Side-chain replacements in a minibinder against a putative tick trypsin inhibitor

The starting design was an 86-residue minibinder that set its β-sheet and a helix against a putative bovine pancreatic trypsin inhibitor from Rhipicephalinae.

Target sequence: MWFLALFVTILPFASPAYFDQQTEDARDYQRNCATPLMEEVRFCGELRIWRYFYNKTSNRCERFFWDNCLDDGVHVTRIDCARKCNHDERPEICAQRPAASCKENRRHSKYRPPMGYSYNIRTLACEQYRACWNLGYLLKKNWFPSKTLCLMHCRGFTMNGIITNKGLEV

Starting binder sequence: MKLDFKLIDADEEFKHYRYENEKFSIDVYADKDAILILAKLLLPTQEAYQELFRALKDMADEIGAPYGAEIYFDDGYTKIAVSVML

The predicted pose of the binder on its target:
């Protein structure tokens, strides 16, 4: 009789920690992959900032202007969104051939944007080069005005999919 | 706040302005299609960051266009990149 009471006490201690982790994982997914509020004018900060969210309709991590309000489903980088919400994420802009360099594009040589960066999906690196195009064209291509922006948009994407480990976060 | 930008380069359809002090630099590139604002924090302090951020907000309000700021901090430098699309 006393022997059974001891074993019953031990079982409850082992179970709660396991269930708490599974509940937390489910809540983490719901928070990370929720659609943030984007259509209403809100007043939470002075600047709207580019962030990523998982668009369930397109099955893609997409940019939006974040209003600095505390929202679920807001990510700083595309790879952070993809790691949490869509391991099949394949951003075309990161695999796209860079806009022609100034040497290759003589018709647009009068444009003098800053030296920018292109993501090389083979080397997994953001590589600096000069492209002589109008800004409206460049901003829609595999060209980024800073290394930070190039990494924010394309770091962690390969020809074969995303890198899911955190070895790129050095 | 109103910053005294210098014209660095200009063409028929292109302009490049720059402002720099000991705390930060701001480059403005403009053509018929877009305005690109690139900022760099030179002094990595909270006060310099707040001053830069307010300057970027004032510039966006002056041009009257919606814009986005992409702000990325790393361990060595606080780096700010801002893009404004028309």
């Amino acid at each position: 009789m006393w022997f059974l009471a001891l074993f019953v006490t031990i079982l409850p201690f082992a179970s709660p920690a396991y269930f708490d982790q599974q509940t937390e994982d489910a809540r983490d997914y719901q928070r990370n992959c929720a659609t943030p509020l984007m259509e209403e004018v809100r007043f939470c900060g002075e600047l709207r900032i580019w962030r990523y969210f998982y668009n369930k309709t397109s099955n893609r991590c997409e940019r939006f202007f974040w209003d600095n309000c505390l929202d679920d489903g807001v990510h700083v980088t595309r790879i952070d969104c993809a790691r949490k919400c869509n391991h099949d994420e394949r951003p075309e802009i990161c695999a796209q051939r860079p806009a022609a360099s100034c040497k290759e594009n003589r018709r647009h040589s009068k444009y003098r944007p800053p030296m920018g960066y292109s993501y090389n999906i083979r080397t997994l690196a953001c590589e600096q080069y000069r492209a002589c195009w109008n800004l409206g064209y460049l901003l829609k291509k595999n060209w980024f005005p800073s290394k930070t922006l190039c990494l924010m948009h394309c770091r962690g994407f390969t020809m074969n999919g995303i890198i899911t480990n955190k070895g790129l976060e050095v | 706040m109103k910053l005294d930008f210098k014209l660095i380069d200009a063409d028929e359809e292109f302009k490049h302005y720059r402002y720099e002090n000991e705390k930060f630099s701001i480059d403005v590139y403009a053509d018929k299609d877009a305005i690109l604002i690139l900022a760099k924090l030179l002094l990595p302090t909270q006060e310099a960051y707040q001053e830069l951020f307010r300057a970027l907000k004032d510039m966006a309000d002056e041009i009257g266009a919606p814009y986005g700021a992409e702000i990325y901090f790393d361990d060595g430098y606080t780096k700010i990149a801002v893009s404004v699309m028309l």

Binder A69, in strand 5, formed a backbone hydrogen bond with target R48. Binder Y29, A34, L36 and L38 covered a nonpolar patch comprising target P114, L135 and P145, while binder F53 and Y67 met target L47. Acidic binder residues D9, D11 and E13 paired with target K110 or R112. All structures and binding effects described here were predicted by computation, not measured. Each mutant was made from, and compared with, the best design so far, termed the incumbent.

1. The model suggested that Y29V left affinity far lower than before. The strand 3 tyrosine had rested on target P114, and with valine no reliable pose was obtained. Aromatic rings stack well on proline, and valine was probably too short to substitute.

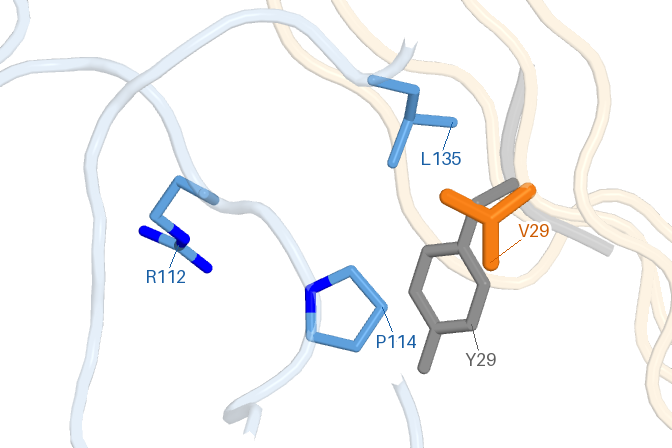
Y29V, with the old side chain in gray, the new in orange, and target R112, P114 and L135 in blue. Dashes in these pictures mark polar contacts in a single prediction; a bond that most other predictions lack is treated as absent in the text.

2. In terms of predicted binding, K57R was neither a gain nor a loss. The lysine in helix 1 had lain against target E46, whereas arginine found no stable partner, suggesting that this contact contributed little. Lysine was retained.

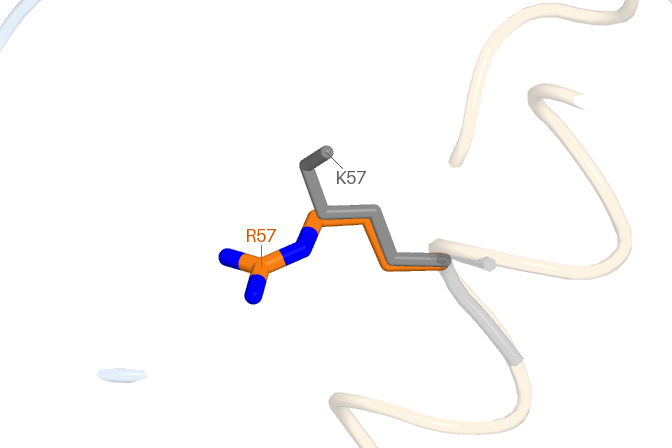
K57R, with the old binder superposed on the new pose and no target residue near enough to draw.

3. Computed affinity after K57H was essentially unchanged. Histidine only grazed target E46, while binder I71 gained a backbone hydrogen bond to target W50. A long cationic side chain appeared dispensable here, and the incumbent stood.

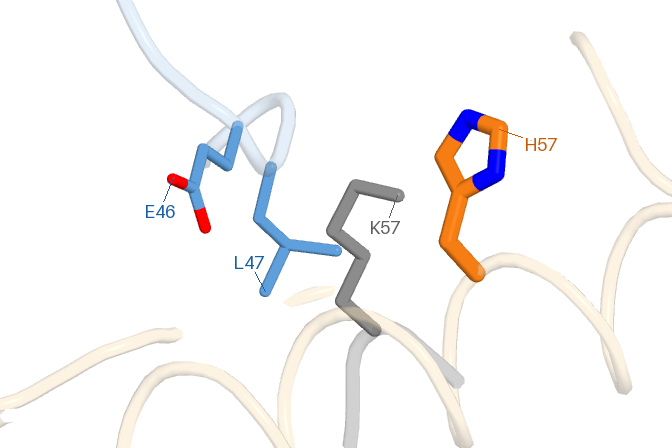
K57H beside target E46 and L47.

4. The D33E mutant was expected to bind more avidly than the incumbent, and succeeded it. The loop aspartate had hydrogen-bonded to target N134, whereas the longer glutamate merely brushed target N134, G136 and Y137. The benefit may have arisen elsewhere: binder I71 now met target I49, and binder Y72 and D74 hydrogen-bonded to target S146 and T148, respectively.

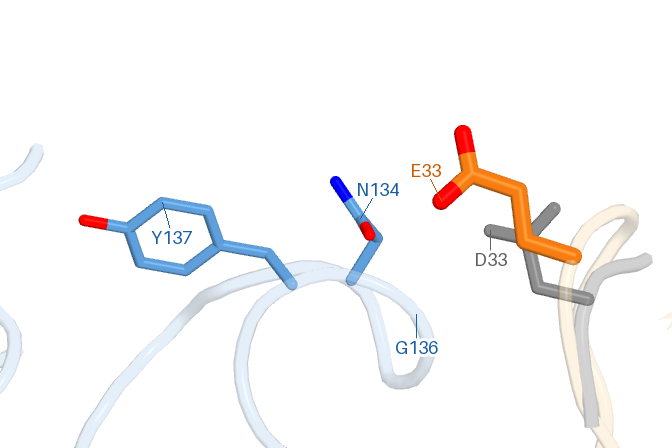
D33E with target N134, G136 and Y137.

5. According to the model, F14Q lowered affinity. The strand 2 phenylalanine had lain against target Y111, R112 and P113, and the mutant could not be placed with confidence. A flexible amide presumably matched this stretch less well than a flat, nonpolar ring.

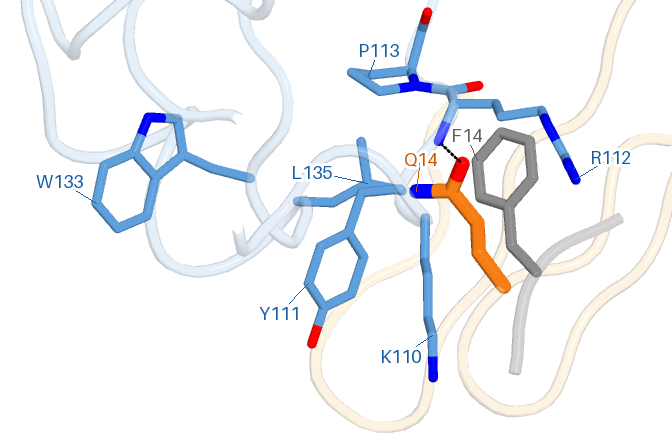
F14Q among target residues including Y111, R112 and P113.

6. For predicted binding, A34M was a large step backward. Alanine in strand 4 had sat against target L135, and methionine yielded no dependable pose. The sheet may have approached the target too closely here to accommodate a longer side chain easily.

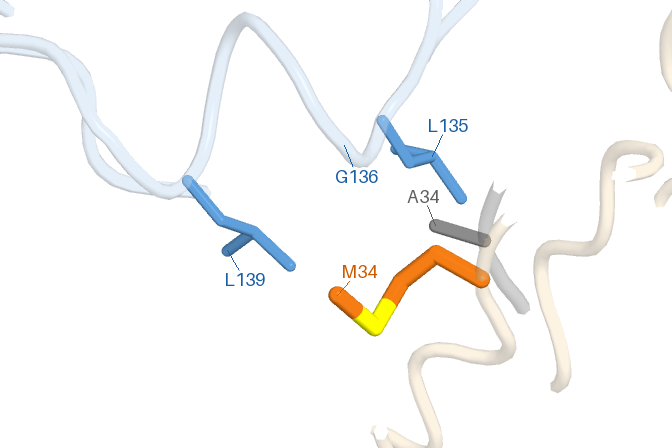
A34M near target L135, G136 and L139.

7. Modelled affinity after L38D was sharply reduced. The strand 4 leucine had covered target P114 and P145, and the mutant's placement was uncertain. Burying a carboxylate against prolines, which donate no hydrogen bonds, would probably cost hydration without compensation.

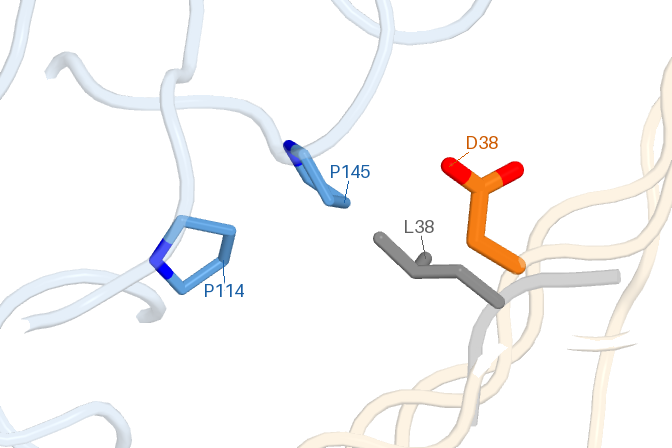
L38D with target P114 and P145.

8. The E70K mutant was predicted to bind far less avidly than the incumbent. The strand 5 glutamate had contacted target W50 and L149 and formed a salt bridge with target R63. Lysine gave no trustworthy pose, plausibly because charge reversal turned that attraction into repulsion.

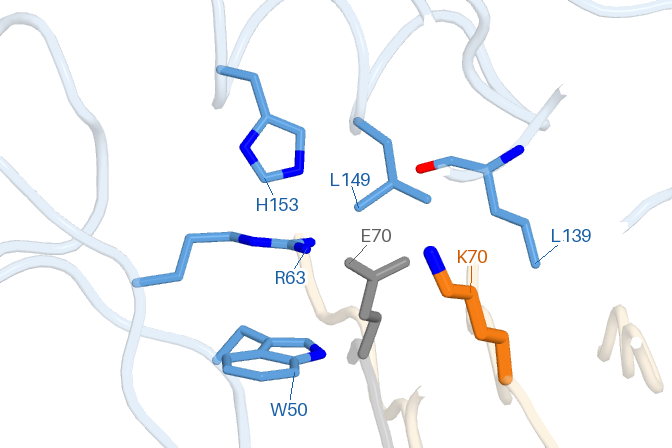
E70K superposed on the earlier pose, with target W50, R63, L139, L149 and H153.

9. The model indicated that D74E left affinity far higher, and this mutant became the incumbent. Aspartate in strand 5 had hydrogen-bonded to target T148. Glutamate kept that bond, nestled against the threonine, and also bonded to its backbone and to target S146. The extra methylene apparently brought the carboxylate within reach of these donors. Binder Y67 regained target L47, while binder D9, E13 and F14 lost contacts with target K110 or R112.

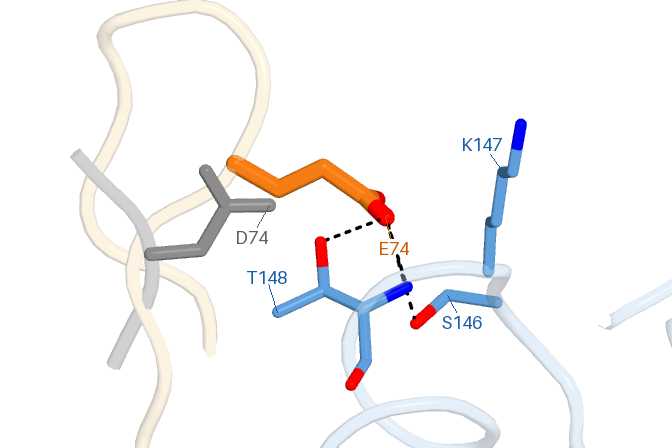
D74E beside target S146, K147 and T148.

10. In terms of computed binding, E74L was a major setback. Leucine, whose side chain cannot hydrogen-bond, gave up the network at target S146 and T148 and only skimmed target S146 and L149. Binder E70 also lost its bond to target H153. The site seemed to require an acceptor as well as reach.

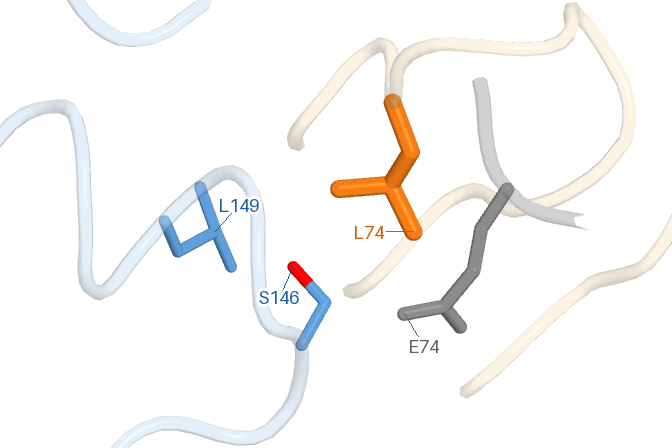
E74L, with the old binder superposed on the new pose, near target S146 and L149.

11. Predicted affinity after E33S was improved, and serine was carried forward. In the incumbent, the loop glutamate had by now formed a hydrogen bond to target N134. Serine preserved it, fitted against that residue, and added bonds to the backbone of target L135 and G136. Its compact side chain probably suited the start of this target helix. Binder L56 also gained contact with target L47.

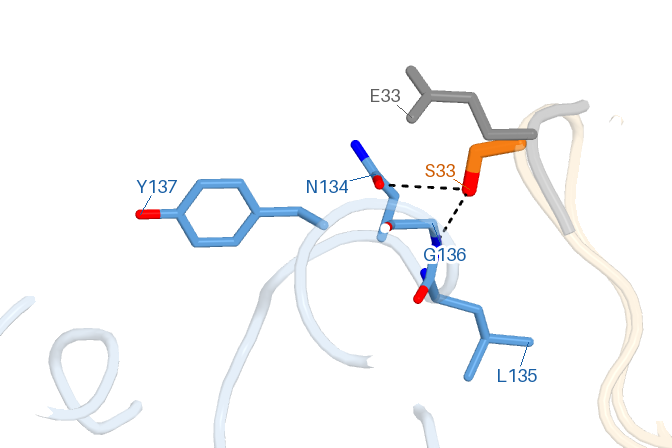
E33S with target N134, L135, G136 and Y137.

12. The D11S mutant was expected to bind much as the incumbent did, and was not retained. Aspartate in strand 1 had scarcely reached target S109 and K110. Serine bonded to the latter's backbone, and binder D9 recovered its salt bridge with target R112. Such polar contacts may have gained little over interactions with water.

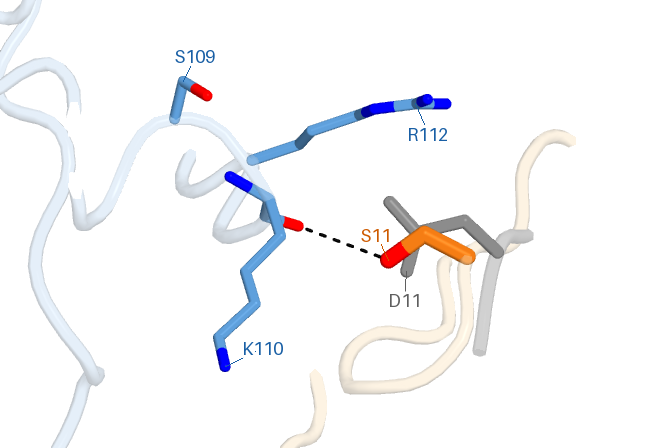
D11S near target S109, K110 and R112.

13. The model suggested that K57R, made in this later background, left affinity about where it was. Arginine kept lysine's contact with target E46 and added a salt bridge, while binder M85 lost target K140. Ion pairing here apparently offered little net benefit, and the incumbent remained.

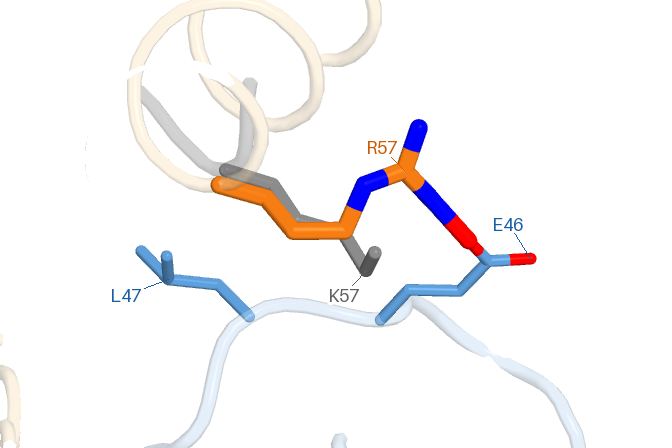
K57R beside target E46 and L47.

14. For modelled binding, F53I was neither an advance nor a retreat, and phenylalanine was kept. Its ring, projecting from helix 1, had touched target L47 and I49, whereas isoleucine reached only the former. Nonpolar cover of that leucine seemed sufficient.

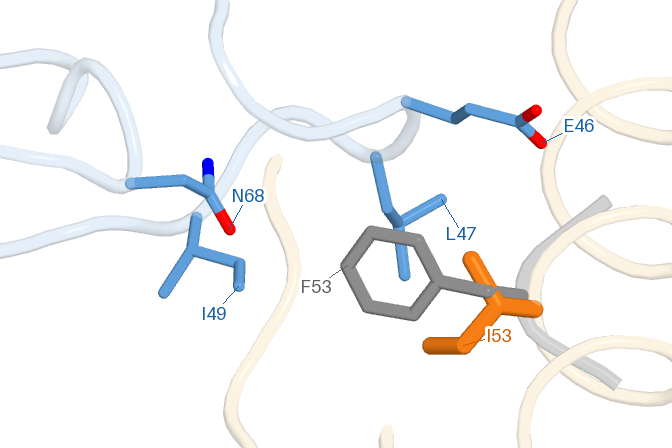
F53I with target E46, L47, I49 and N68.

15. Computed affinity after G68L was reduced. Glycine in strand 5 had made only glancing contact with target R48, W50 and F65, while leucine pressed against the tryptophan. The contacts did not explain the decline, although glycine's backbone freedom may have mattered.

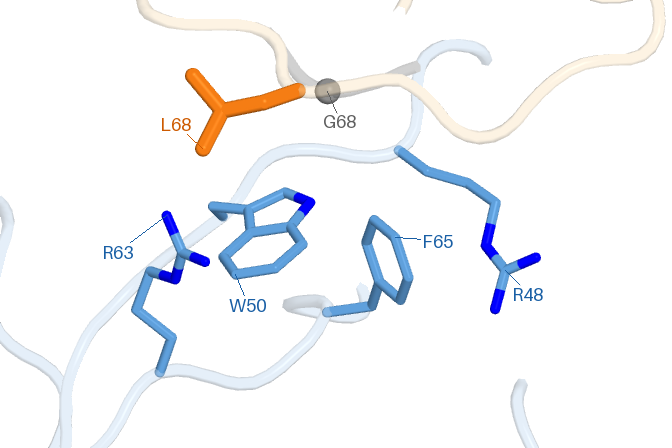
G68L among target R48, W50, R63 and F65.

16. The A69M mutant was predicted to bind less avidly than the incumbent. Alanine in strand 5 had touched target L47 and paired its backbone with target R48 and W50. Methionine kept only the W50 bond, and binder F53, L56 and Y67 lost contacts with target I49 or L47. The added bulk probably pried this region apart.

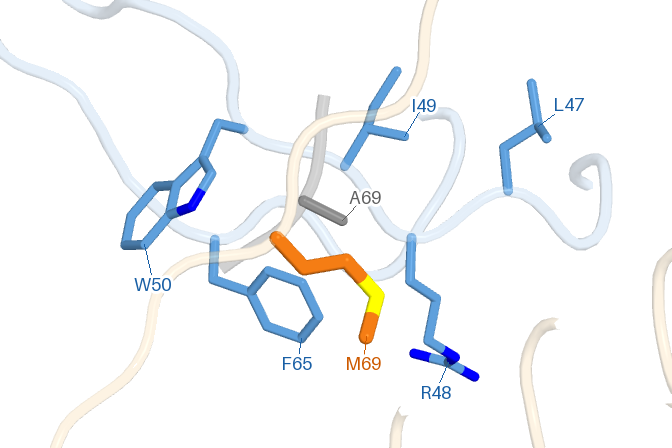
A69M with target L47, R48, I49, W50 and F65.

17. According to the model, A34W left affinity lower than before. Tryptophan extended the strand 4 contact from target L135 to G136 and L139, but binder D31 and S33 lost their hold on target N134. Bulk again seemed unfavorable, although size alone could not explain why methionine had suffered the larger setback in an earlier background.

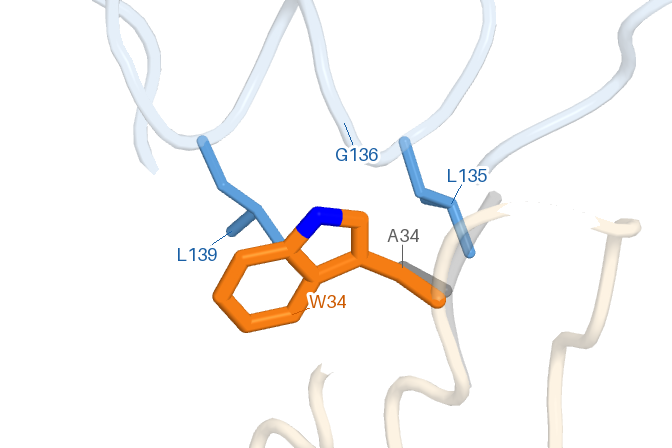
A34W against target L135, G136 and L139.

The best design overall was mutant 11, which carried D33S + D74E relative to the start. It was predicted to bind far better than the starting design, with a confidently modelled interface.

Final binder sequence: MKLDFKLIDADEEFKHYRYENEKFSIDVYADKSAILILAKLLLPTQEAYQELFRALKDMADEIGAPYGAEIYFEDGYTKIAVSVML

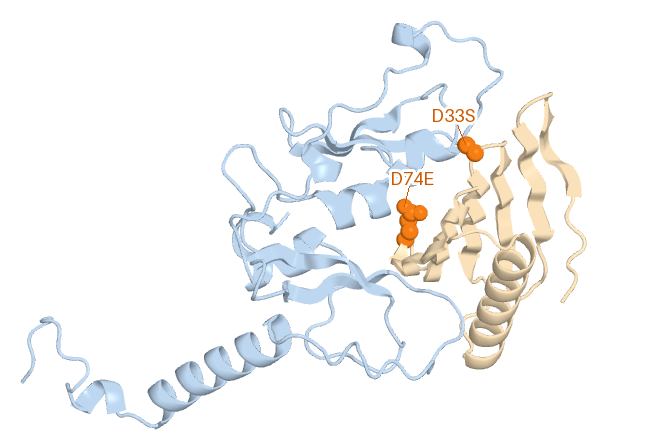
The final complex, with the target in pale blue, the binder in pale orange, and side chains differing from the start as orange spheres.

Taken together, the predictions favored a binder whose strand 5 paired with the backbone of target R48 and W50, supported by polar side chains of suitable length: glutamate at binder position 74 for target S146 and T148, and serine at position 33 for target N134 to G136. They also favored aromatic rings at binder positions 14 and 29, facing target R112 and P114, leucine at position 38 against target P145, and glutamate over lysine at position 70.

The replacements to avoid were bulky residues at binder positions 34, 68 and 69, an acid against the target prolines, and a nonpolar side chain at position 74. Binder positions 11, 53 and 57 tolerated the alternatives tested, and additional contacts alone did not guarantee higher predicted affinity.